Antibody variants against a DUF4222 domain-containing protein

The target is a DUF4222 domain-containing protein from Xanthomonadaceae: MSESDIQPGWIYRTSNNQERLVLGWDRDGRVVYTSKGRDDATPFQNCHVRITGKKFAQRAIGKVRFIEDLKPYIIANKATTVVRR

The starting design is an antibody Fv: VH: QVQLVQSGAEVKKPGASVKVSCKASGYTLTHFPMHWVRQAPGQGLEWMGRIKPKDGDTKYAPRLQDRVTMTRDTSTSTVYMELSSLRSEDTAVYYCAKDSPEIPLAYWGQGTTVTVSS VL: DVVMTQSPLSLPVTLGQPASISCKSSQSLLDSGGFNYLHWFQQRPGQSPRRLIYKVDEQFSGVPDRFSGSGSGTDFTLKISRVEAEDVGVYYCMQSYQDPYTFGQGTRLEIK

The predicted pose of the binder on its target:
């Protein structure tokens, strides 16, 4: 996918079958996301990660679904400093 | 906040067993694997194995699998590592460490010193 | 077992200067999906290890930007662009590609 297609609130599937929920961007412009695996019972928590938009887009193979209210996920992952573009 | 709080230091004689606990808070224990890693004095890190607390599934390092047992008590959010037939080379700091999705060993306990001496 | 070899094992660095640590694996850590299962940990004196970087170059929240990782397959590097006093400690690479997880020997970083 293209780097410009990355949108907060979308869950993306990776080539190794992980799901990544985009929370926003950090102050350096990196994508901030939280993750869960296929066999992982955990809903998107305790995983607050930053990577370049290029690398994020390179590994994403499709959209899964959209989360309209990100606030609980931002709190649960201690991602209160994310920004939107 | 994720916290892993381990039981206190132990002094053991060769041939004895030790059981170290790791109490988890700030997350649901059954959602993530818990690993044990040890560090002999002045040495590097050695992975001992992991437990999946949801069903108790374990994997152990082949060098230790005859002597190590990992268990959990989901009602107290605690995992345990027991090492039997202790030798002096088992003297180490023992750490529990939990996974996060995609991130192995994302959070570590404070460590438990186990001393094995004659 | 996958053997992880770090170099140098001892790294004296002048404050404010860059540092570079090599980690080599005895087999490729790259999966079919393009992920390398190579991670970096820091252990400050008297403390538990803490994660720095996972899957080569992805930073955990709160890790300073002066830490960066690179590499693929069997050859990996951790770089610190400007060493600060708080960076003193031992740095470990680890593979999670297969069981048992294995660590490098550690690189002791000191301010000279």
């Amino acid at each position: 996918m293209s780097e410009s297609d990355i949108q907060p609130g979308w869950i993306y599937r990776t080539s190794n079958n992980q799901e990544r929920l985009v929370l926003g961007w950090d102050r350096d412009g990196r994508v901030v996301y939280t993750s869960k695996g296929r066999d992982d019972a955990t809903p998107f928590q305790n995983c607050h990660v930053r990577i370049t938009g290029k690398k994020f887009a390179q590994r994403a193979i499709g959209k899964v679904r959209f989360i309209e209210d990100l606030k609980p996920y931002i709190i649960a992952n201690k991602a209160t400093t994310v920004v939107r573009r | 906040q994720v916290q892993l709080v381990q039981s206190g230091a132990e002094v053991k004689k060769p041939g004895a067993s030790v059981k170290v606990s790791c109490k988890a808070s700030g997350y649901t224990l059954t959602h993530f694997p818990m690993h044990w890693v040890r560090q002999a004095p002045g040495q590097g890190l050695e992975w001992m194995g992991r437990i999946k607390p949801k069903d108790g599934d374990t994997k152990y390092a082949p060098r230790l699998q005859d002597r190590v047992t990992m268990t959990r008590d989901t009602s107290t959010s605690t995992v345990y590592m027991e090492l039997s037939s202790l030798r002096s080379e088992d003297t180490a700091v023992y750490y529990c460490a939990k996974d996060s999705p995609e991130i192995p060993l994302a959070y570590w306990g404070q460590g438990t010193t186990v001393t094995v001496s004659s | 077992d996958v053997v992880m070899t770090q170099s140098p094992l001892s790294l004296p660095v002048t404050l404010g200067q860059p540092a570079s640590i090599s980690c080599k694996s005895s087999q490729s850590l790259l999966d079919s999906g393009g992920f390398n299962y190579l991670h970096w940990f820091q252990q400050r004196p008297g403390q538990s290890p803490r994660r720095l970087i996972y899957k080569v170059d992805e930073q955990f929240s709160g890790v300073p930007d002066r830490f960066s990782g690179s590499g693929s397959g069997t050859d990996f590097t951790l770089k610190i662009s400007r060493v600060e006093a708080e960076d003193v400690g031992v740095y470990y690479c680890m593979q999670s590609y297969q069981d048992p997880y294995t660590f490098g020997q550690g690189t002791r970083l000191e301010i000279k």

Every structure and every effect on binding described here comes from computation, not measurement. Antibody residues are marked HC (heavy chain) or LC (light chain) and numbered sequentially along each chain; unmarked residues belong to the target.

The starting design sets CDR-H3 against the target's strands, with HC Glu102 reaching Arg20 and HC Ile103 resting on Cys47 and Val49. CDR-L2 pairs its backbone with His48 and Arg50 and offers acidic side chains to the target's helical Lys55 and Arg59. CDR-H1 and CDR-L1 meet loops around Thr42 and Asn16, respectively. Each step modifies the best design so far and is judged against it.

1. HC E102D, in CDR-H3, is predicted to weaken binding. The glutamate forms a salt bridge with Arg20, hydrogen-bonds to Ser35 and lies against Gln18. The variant cannot be placed reliably, but aspartate, one methylene shorter, may lack the reach for these partners.

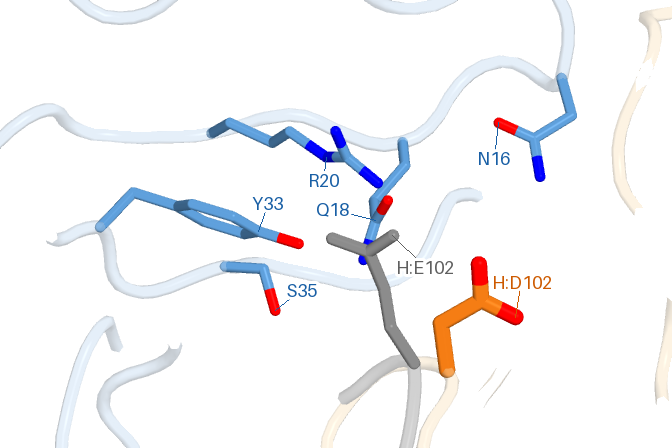
HC E102D near Gln18, Arg20 and Ser35, with the old side chain gray, the new one orange and target residues blue. Only one of the repeated predictions is pictured each time, with dashes for its possible hydrogen bonds; the text counts only contacts that most of the models share.

2. HC E102R is computed to be unfavorable. Its pose is also uncertain, though a positive side chain would forfeit the salt bridge and probably repel Arg20. The glutamate stays.

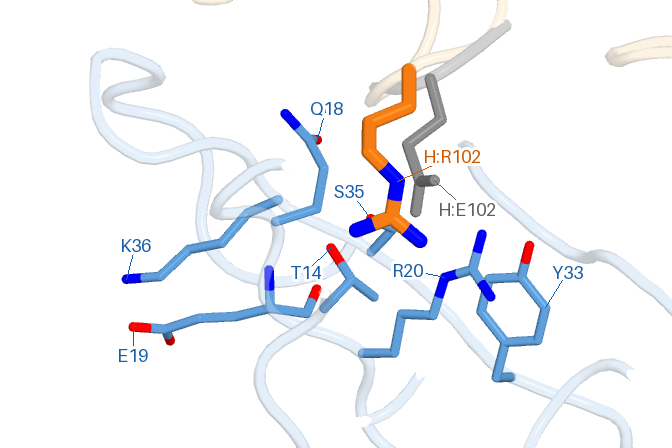
HC E102R, overlaid on the earlier pose, near Gln18, Arg20 and Ser35.

3. With HC H31L, in CDR-H1, predicted affinity is lower. The histidine rests against Pro43 and makes a backbone hydrogen bond to Thr42. No dependable model emerges for leucine, whose branched shape may suit the proline less than a flat ring does.

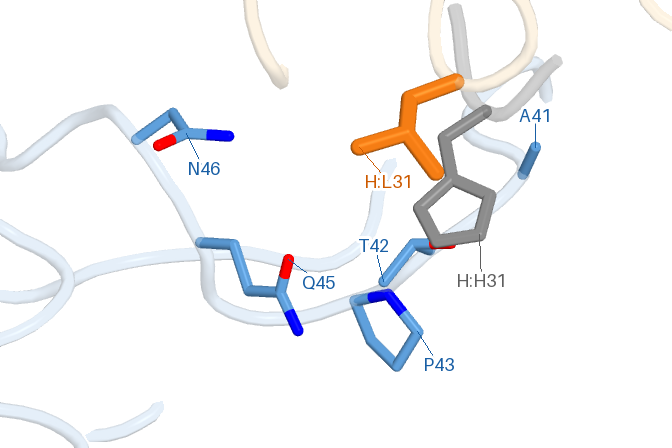
HC H31L beside Thr42 and Pro43.

4. LC F35T, in CDR-L1, lowers predicted affinity. Phenylalanine lies against Asn16 and Arg59. The new contacts are unresolved, but a small, neutral threonine plausibly gives up that surface with little in return.

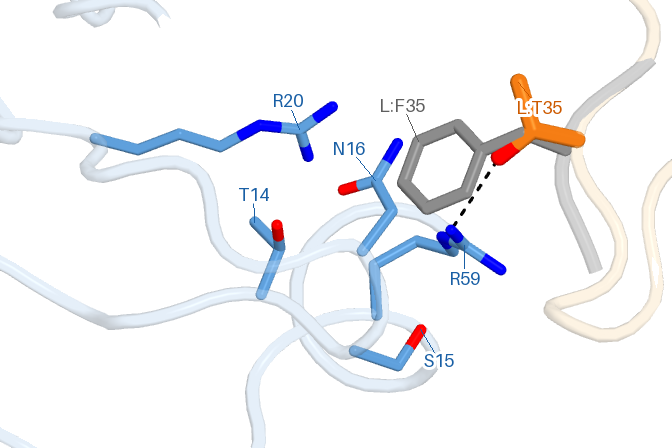
LC F35T near Asn16 and Arg59.

5. LC E58Q, in CDR-L2, is computed to be unfavorable. Glutamate hydrogen-bonds to Tyr33, touches Ile51 and forms a salt bridge with Arg59. Glutamine is similar in size but neutral, which suggests that charge matters here, although the variant's placement is uncertain.

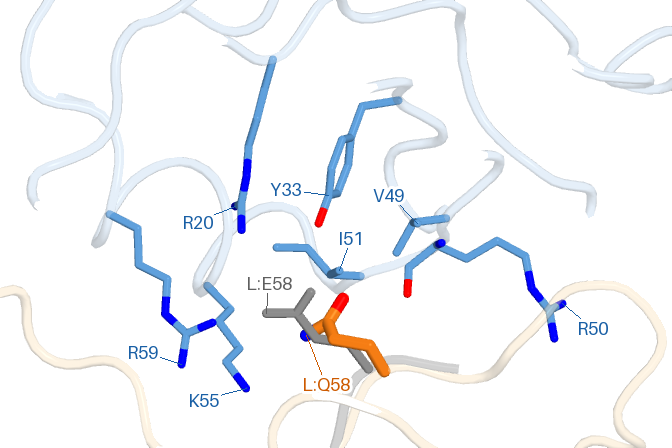
LC E58Q, overlaid on the earlier pose, near Tyr33, Ile51 and Arg59.

6. Together, HC Y27L/LC F60Y are predicted to weaken binding. HC Tyr27 in CDR-H1 only grazes Asn46, as LC Phe60 in CDR-L2 does His48 and Arg50. With such light contacts and no reliable new pose, the loss is unexplained and cannot be assigned to either replacement.

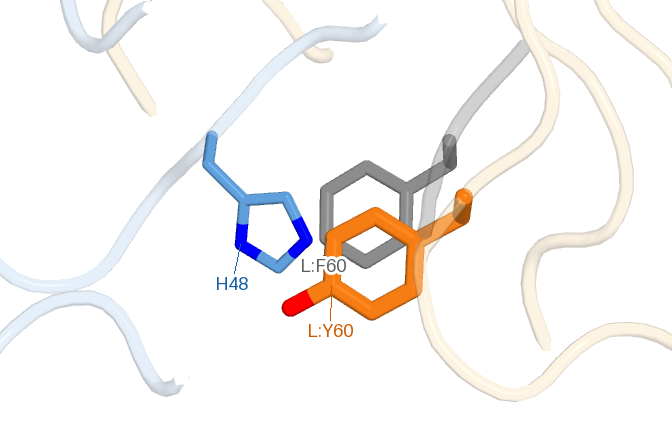
LC F60Y beside His48.

7. Predicted affinity is lower with LC E58N. The model does not settle on a placement, but asparagine lacks both the charge that pairs with Arg59 and some of the reach toward Tyr33 and Ile51. Both amides fall short, again pointing to the carboxylate.

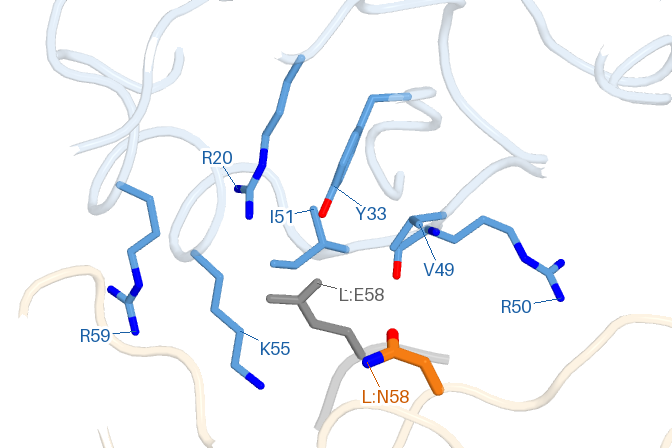
LC E58N near Tyr33, Ile51 and Arg59.

8. HC K54S, in CDR-H2, is computed to be unfavorable. Lysine merely brushes Ala41, and the serine variant has no trustworthy pose, so the contacts offer no explanation. The starting design remains the best design so far.

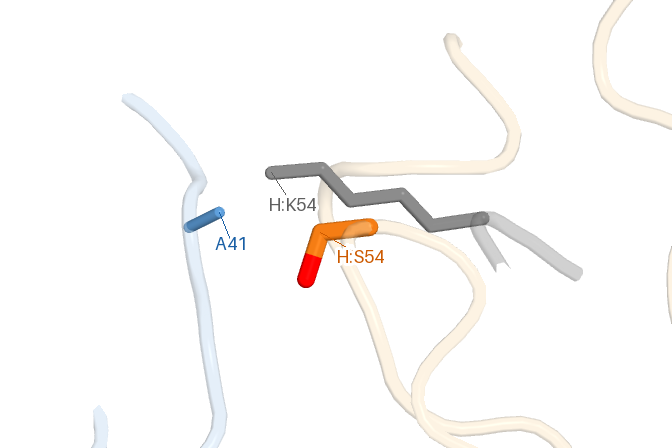
HC K54S beside Ala41.

9. LC S61Y, in CDR-L2, is predicted to strengthen binding greatly. Tyrosine gives up serine's side-chain hydrogen bond to His48 while keeping the backbone pairing and packing with that residue. Elsewhere, HC Phe32 gains contact with Pro43, and HC Glu102 settles against Arg20. The broad ring probably covers His48 better than serine can. This replacement is carried forward.

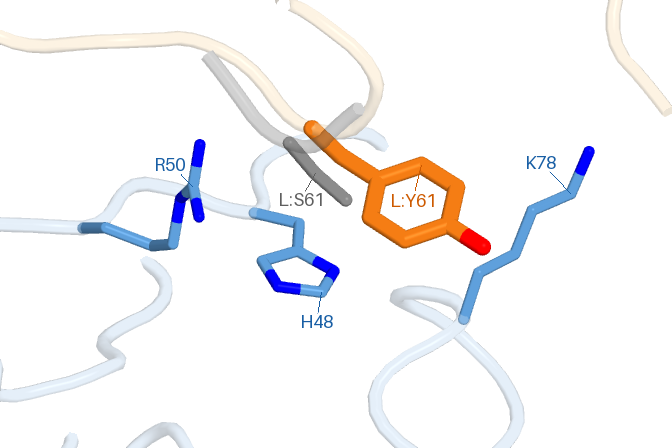
LC S61Y near His48, Arg50 and Lys78.

10. With LC F35M, predicted affinity is much lower. Methionine touches Thr14, Asn16 and Arg59, just as phenylalanine now does, so the local contacts do not explain the drop. Farther away, Asn46 loses a hydrogen bond from HC Lys98 and contact with HC Ser100, which may contribute.

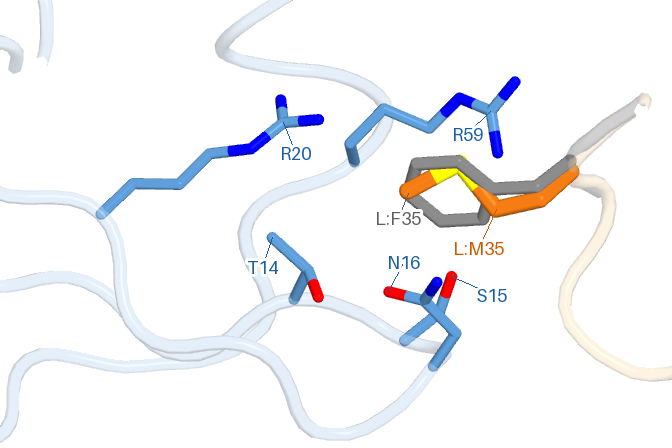
LC F35M near Thr14, Asn16 and Arg59.

11. HC P101G, in CDR-H3, is predicted to weaken binding. Proline sits against Ser35, Lys36 and Thr42, whereas glycine only skims Ser35 through Gly37. HC Lys98 loses its hold on Asn46, and HC Glu102 its packing against Arg20. In this background, those losses seem to outweigh gains such as a backbone hydrogen bond from HC His31 to Thr42.

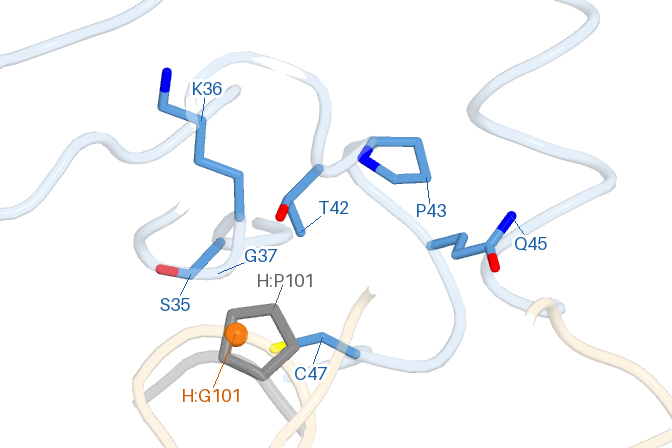
HC P101G near Ser35, Lys36, Gly37 and Thr42.

12. LC F35D is computed to be favorable. Aspartate trades the ring's packing for a hydrogen bond to Asn16 and a salt bridge with Arg59. Among other shifts, LC Asp31 gains a hydrogen bond to Asn16 while LC Tyr37 loses its own. A negative charge appears to repay the loss of the ring on this polar, basic patch, as neutral threonine and methionine do not. This becomes the best design so far.

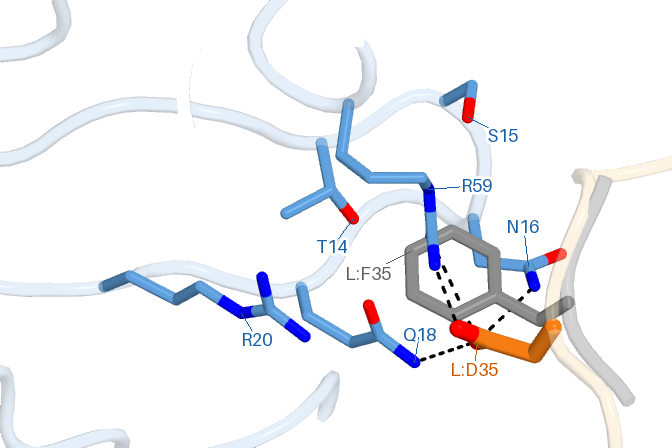
LC F35D near Asn16, Gln18 and Arg59.

13. Predicted affinity is higher with LC Y54F/Q59L. In the framework, LC Phe54 keeps the tyrosine's contact with Val49. In CDR-L2, LC Leu59 loses glutamine's side-chain hydrogen bond to Arg50 but retains the backbone pairing and packing. LC Gly33 gains a backbone hydrogen bond to Arg59, while HC Ile103 loses touch with Cys47. Less polar side chains may suit Val49 and the hydrocarbon stem of Arg50, but neither replacement is tested alone. Both are kept.

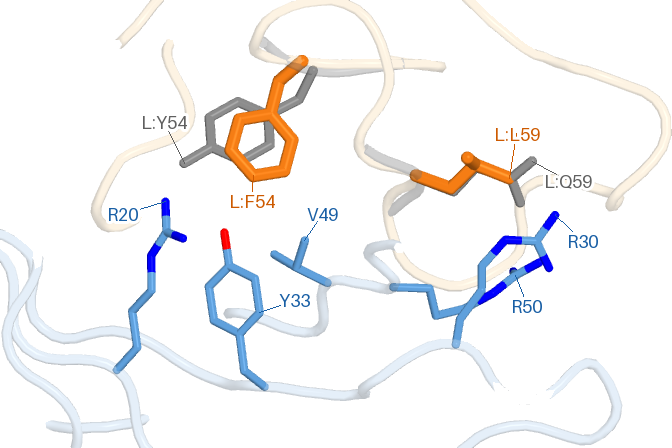
LC Y54F/Q59L near Tyr33, Val49 and Arg50.

14. LC K55Y, in CDR-L2, is predicted to weaken binding sharply. The lysine sits near the like-charged Arg20 and makes a backbone hydrogen bond to the target's Lys55. Removing the repulsion might seem helpful, but a bulky ring may fit poorly here. Without a reliable pose, the cause remains open.

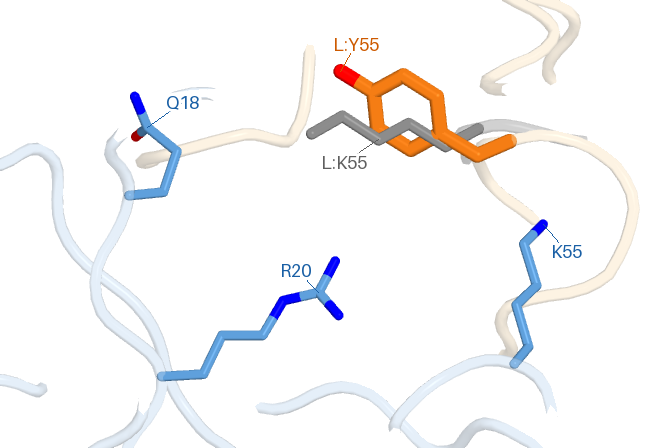
LC K55Y near the target's Gln18, Arg20 and Lys55.

15. HC P101H is computed to be strongly unfavorable. Histidine keeps proline's contacts with Ser35 and Lys36 and adds hydrogen bonds to the backbones of Ser35 and Pro43. However, hydrogen bonds disappear between HC Ser100 and Asn46, LC Gly33 and Arg59, and LC Asp35 and Gln18. Accommodating the larger ring may disturb the wider interface.

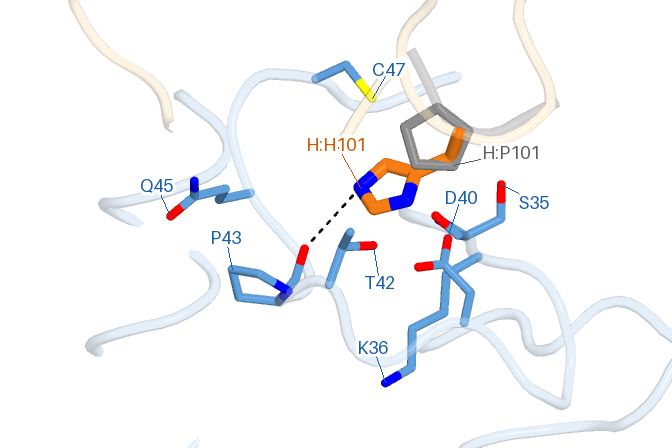
HC P101H near Ser35, Lys36 and Pro43.

16. HC P101G, tried on the current background, raises predicted affinity. Glycine again exchanges proline's packing for glancing contacts, but now HC Glu102 gains a backbone hydrogen bond to Ser35, HC Ile103 regains Cys47, and HC Tyr107 hydrogen-bonds to the backbone of Asn46. The light chain loses hydrogen bonds to Arg59 and Gln18 and contact with Val49. Since only LC F35D/Y54F/Q59L separate this variant from that of step 11, they may together let a flexible CDR-H3 settle more closely. Glycine is kept.

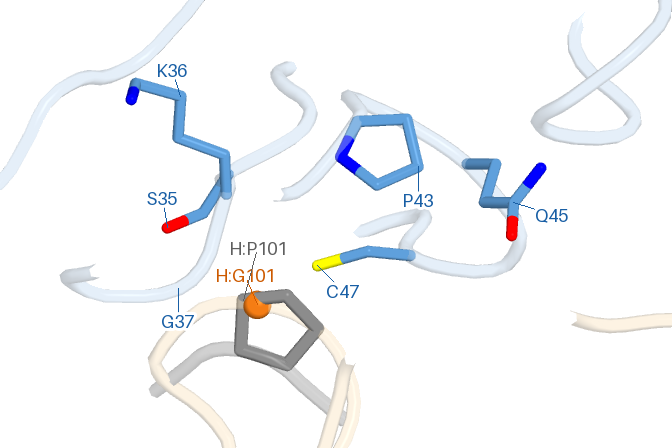
HC P101G near Ser35, Lys36, Gly37 and Cys47.

The best design overall combines HC P101G with LC F35D/Y54F/Q59L/S61Y. Its interface is modelled with confidence, and its predicted affinity is much higher than that of the start.

Its sequence is: VH: QVQLVQSGAEVKKPGASVKVSCKASGYTLTHFPMHWVRQAPGQGLEWMGRIKPKDGDTKYAPRLQDRVTMTRDTSTSTVYMELSSLRSEDTAVYYCAKDSGEIPLAYWGQGTTVTVSS VL: DVVMTQSPLSLPVTLGQPASISCKSSQSLLDSGGDNYLHWFQQRPGQSPRRLIFKVDELFYGVPDRFSGSGSGTDFTLKISRVEAEDVGVYYCMQSYQDPYTFGQGTRLEIK

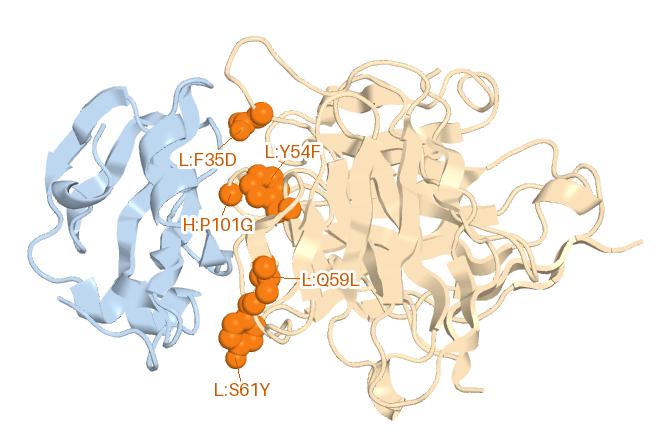
The final complex, with the target pale blue, the antibody pale orange and side chains that differ from the start as orange spheres.

Against this target, the predictions favor acidic side chains facing its basic surface. HC Glu102 pairs with Arg20, LC Asp35 with Arg59, LC Asp57 and LC Glu58 with the target's Lys55, and LC Asp65 with Arg30 and Arg50. They also favor a CDR-L2 that keeps its backbone pairing with His48 and Arg50, with an aromatic LC Tyr61 against His48 and Lys78. The nonpolar LC Phe54 and LC Leu59 are supported only as a pair. In CDR-H3, HC Ile103 supplies hydrophobic contact with Cys47 and Val49, while glycine at HC 101 is favored only with the later light-chain replacements present.

The predictions argue against shortening HC Glu102 or reversing its charge, neutralizing LC Glu58, and placing threonine or methionine at LC 35. Histidine at HC 101 and tyrosine at LC 55 carry large computed penalties. HC His31, HC Lys54 and the HC Tyr27 and LC Phe60 pair are also preferred over the alternatives tried.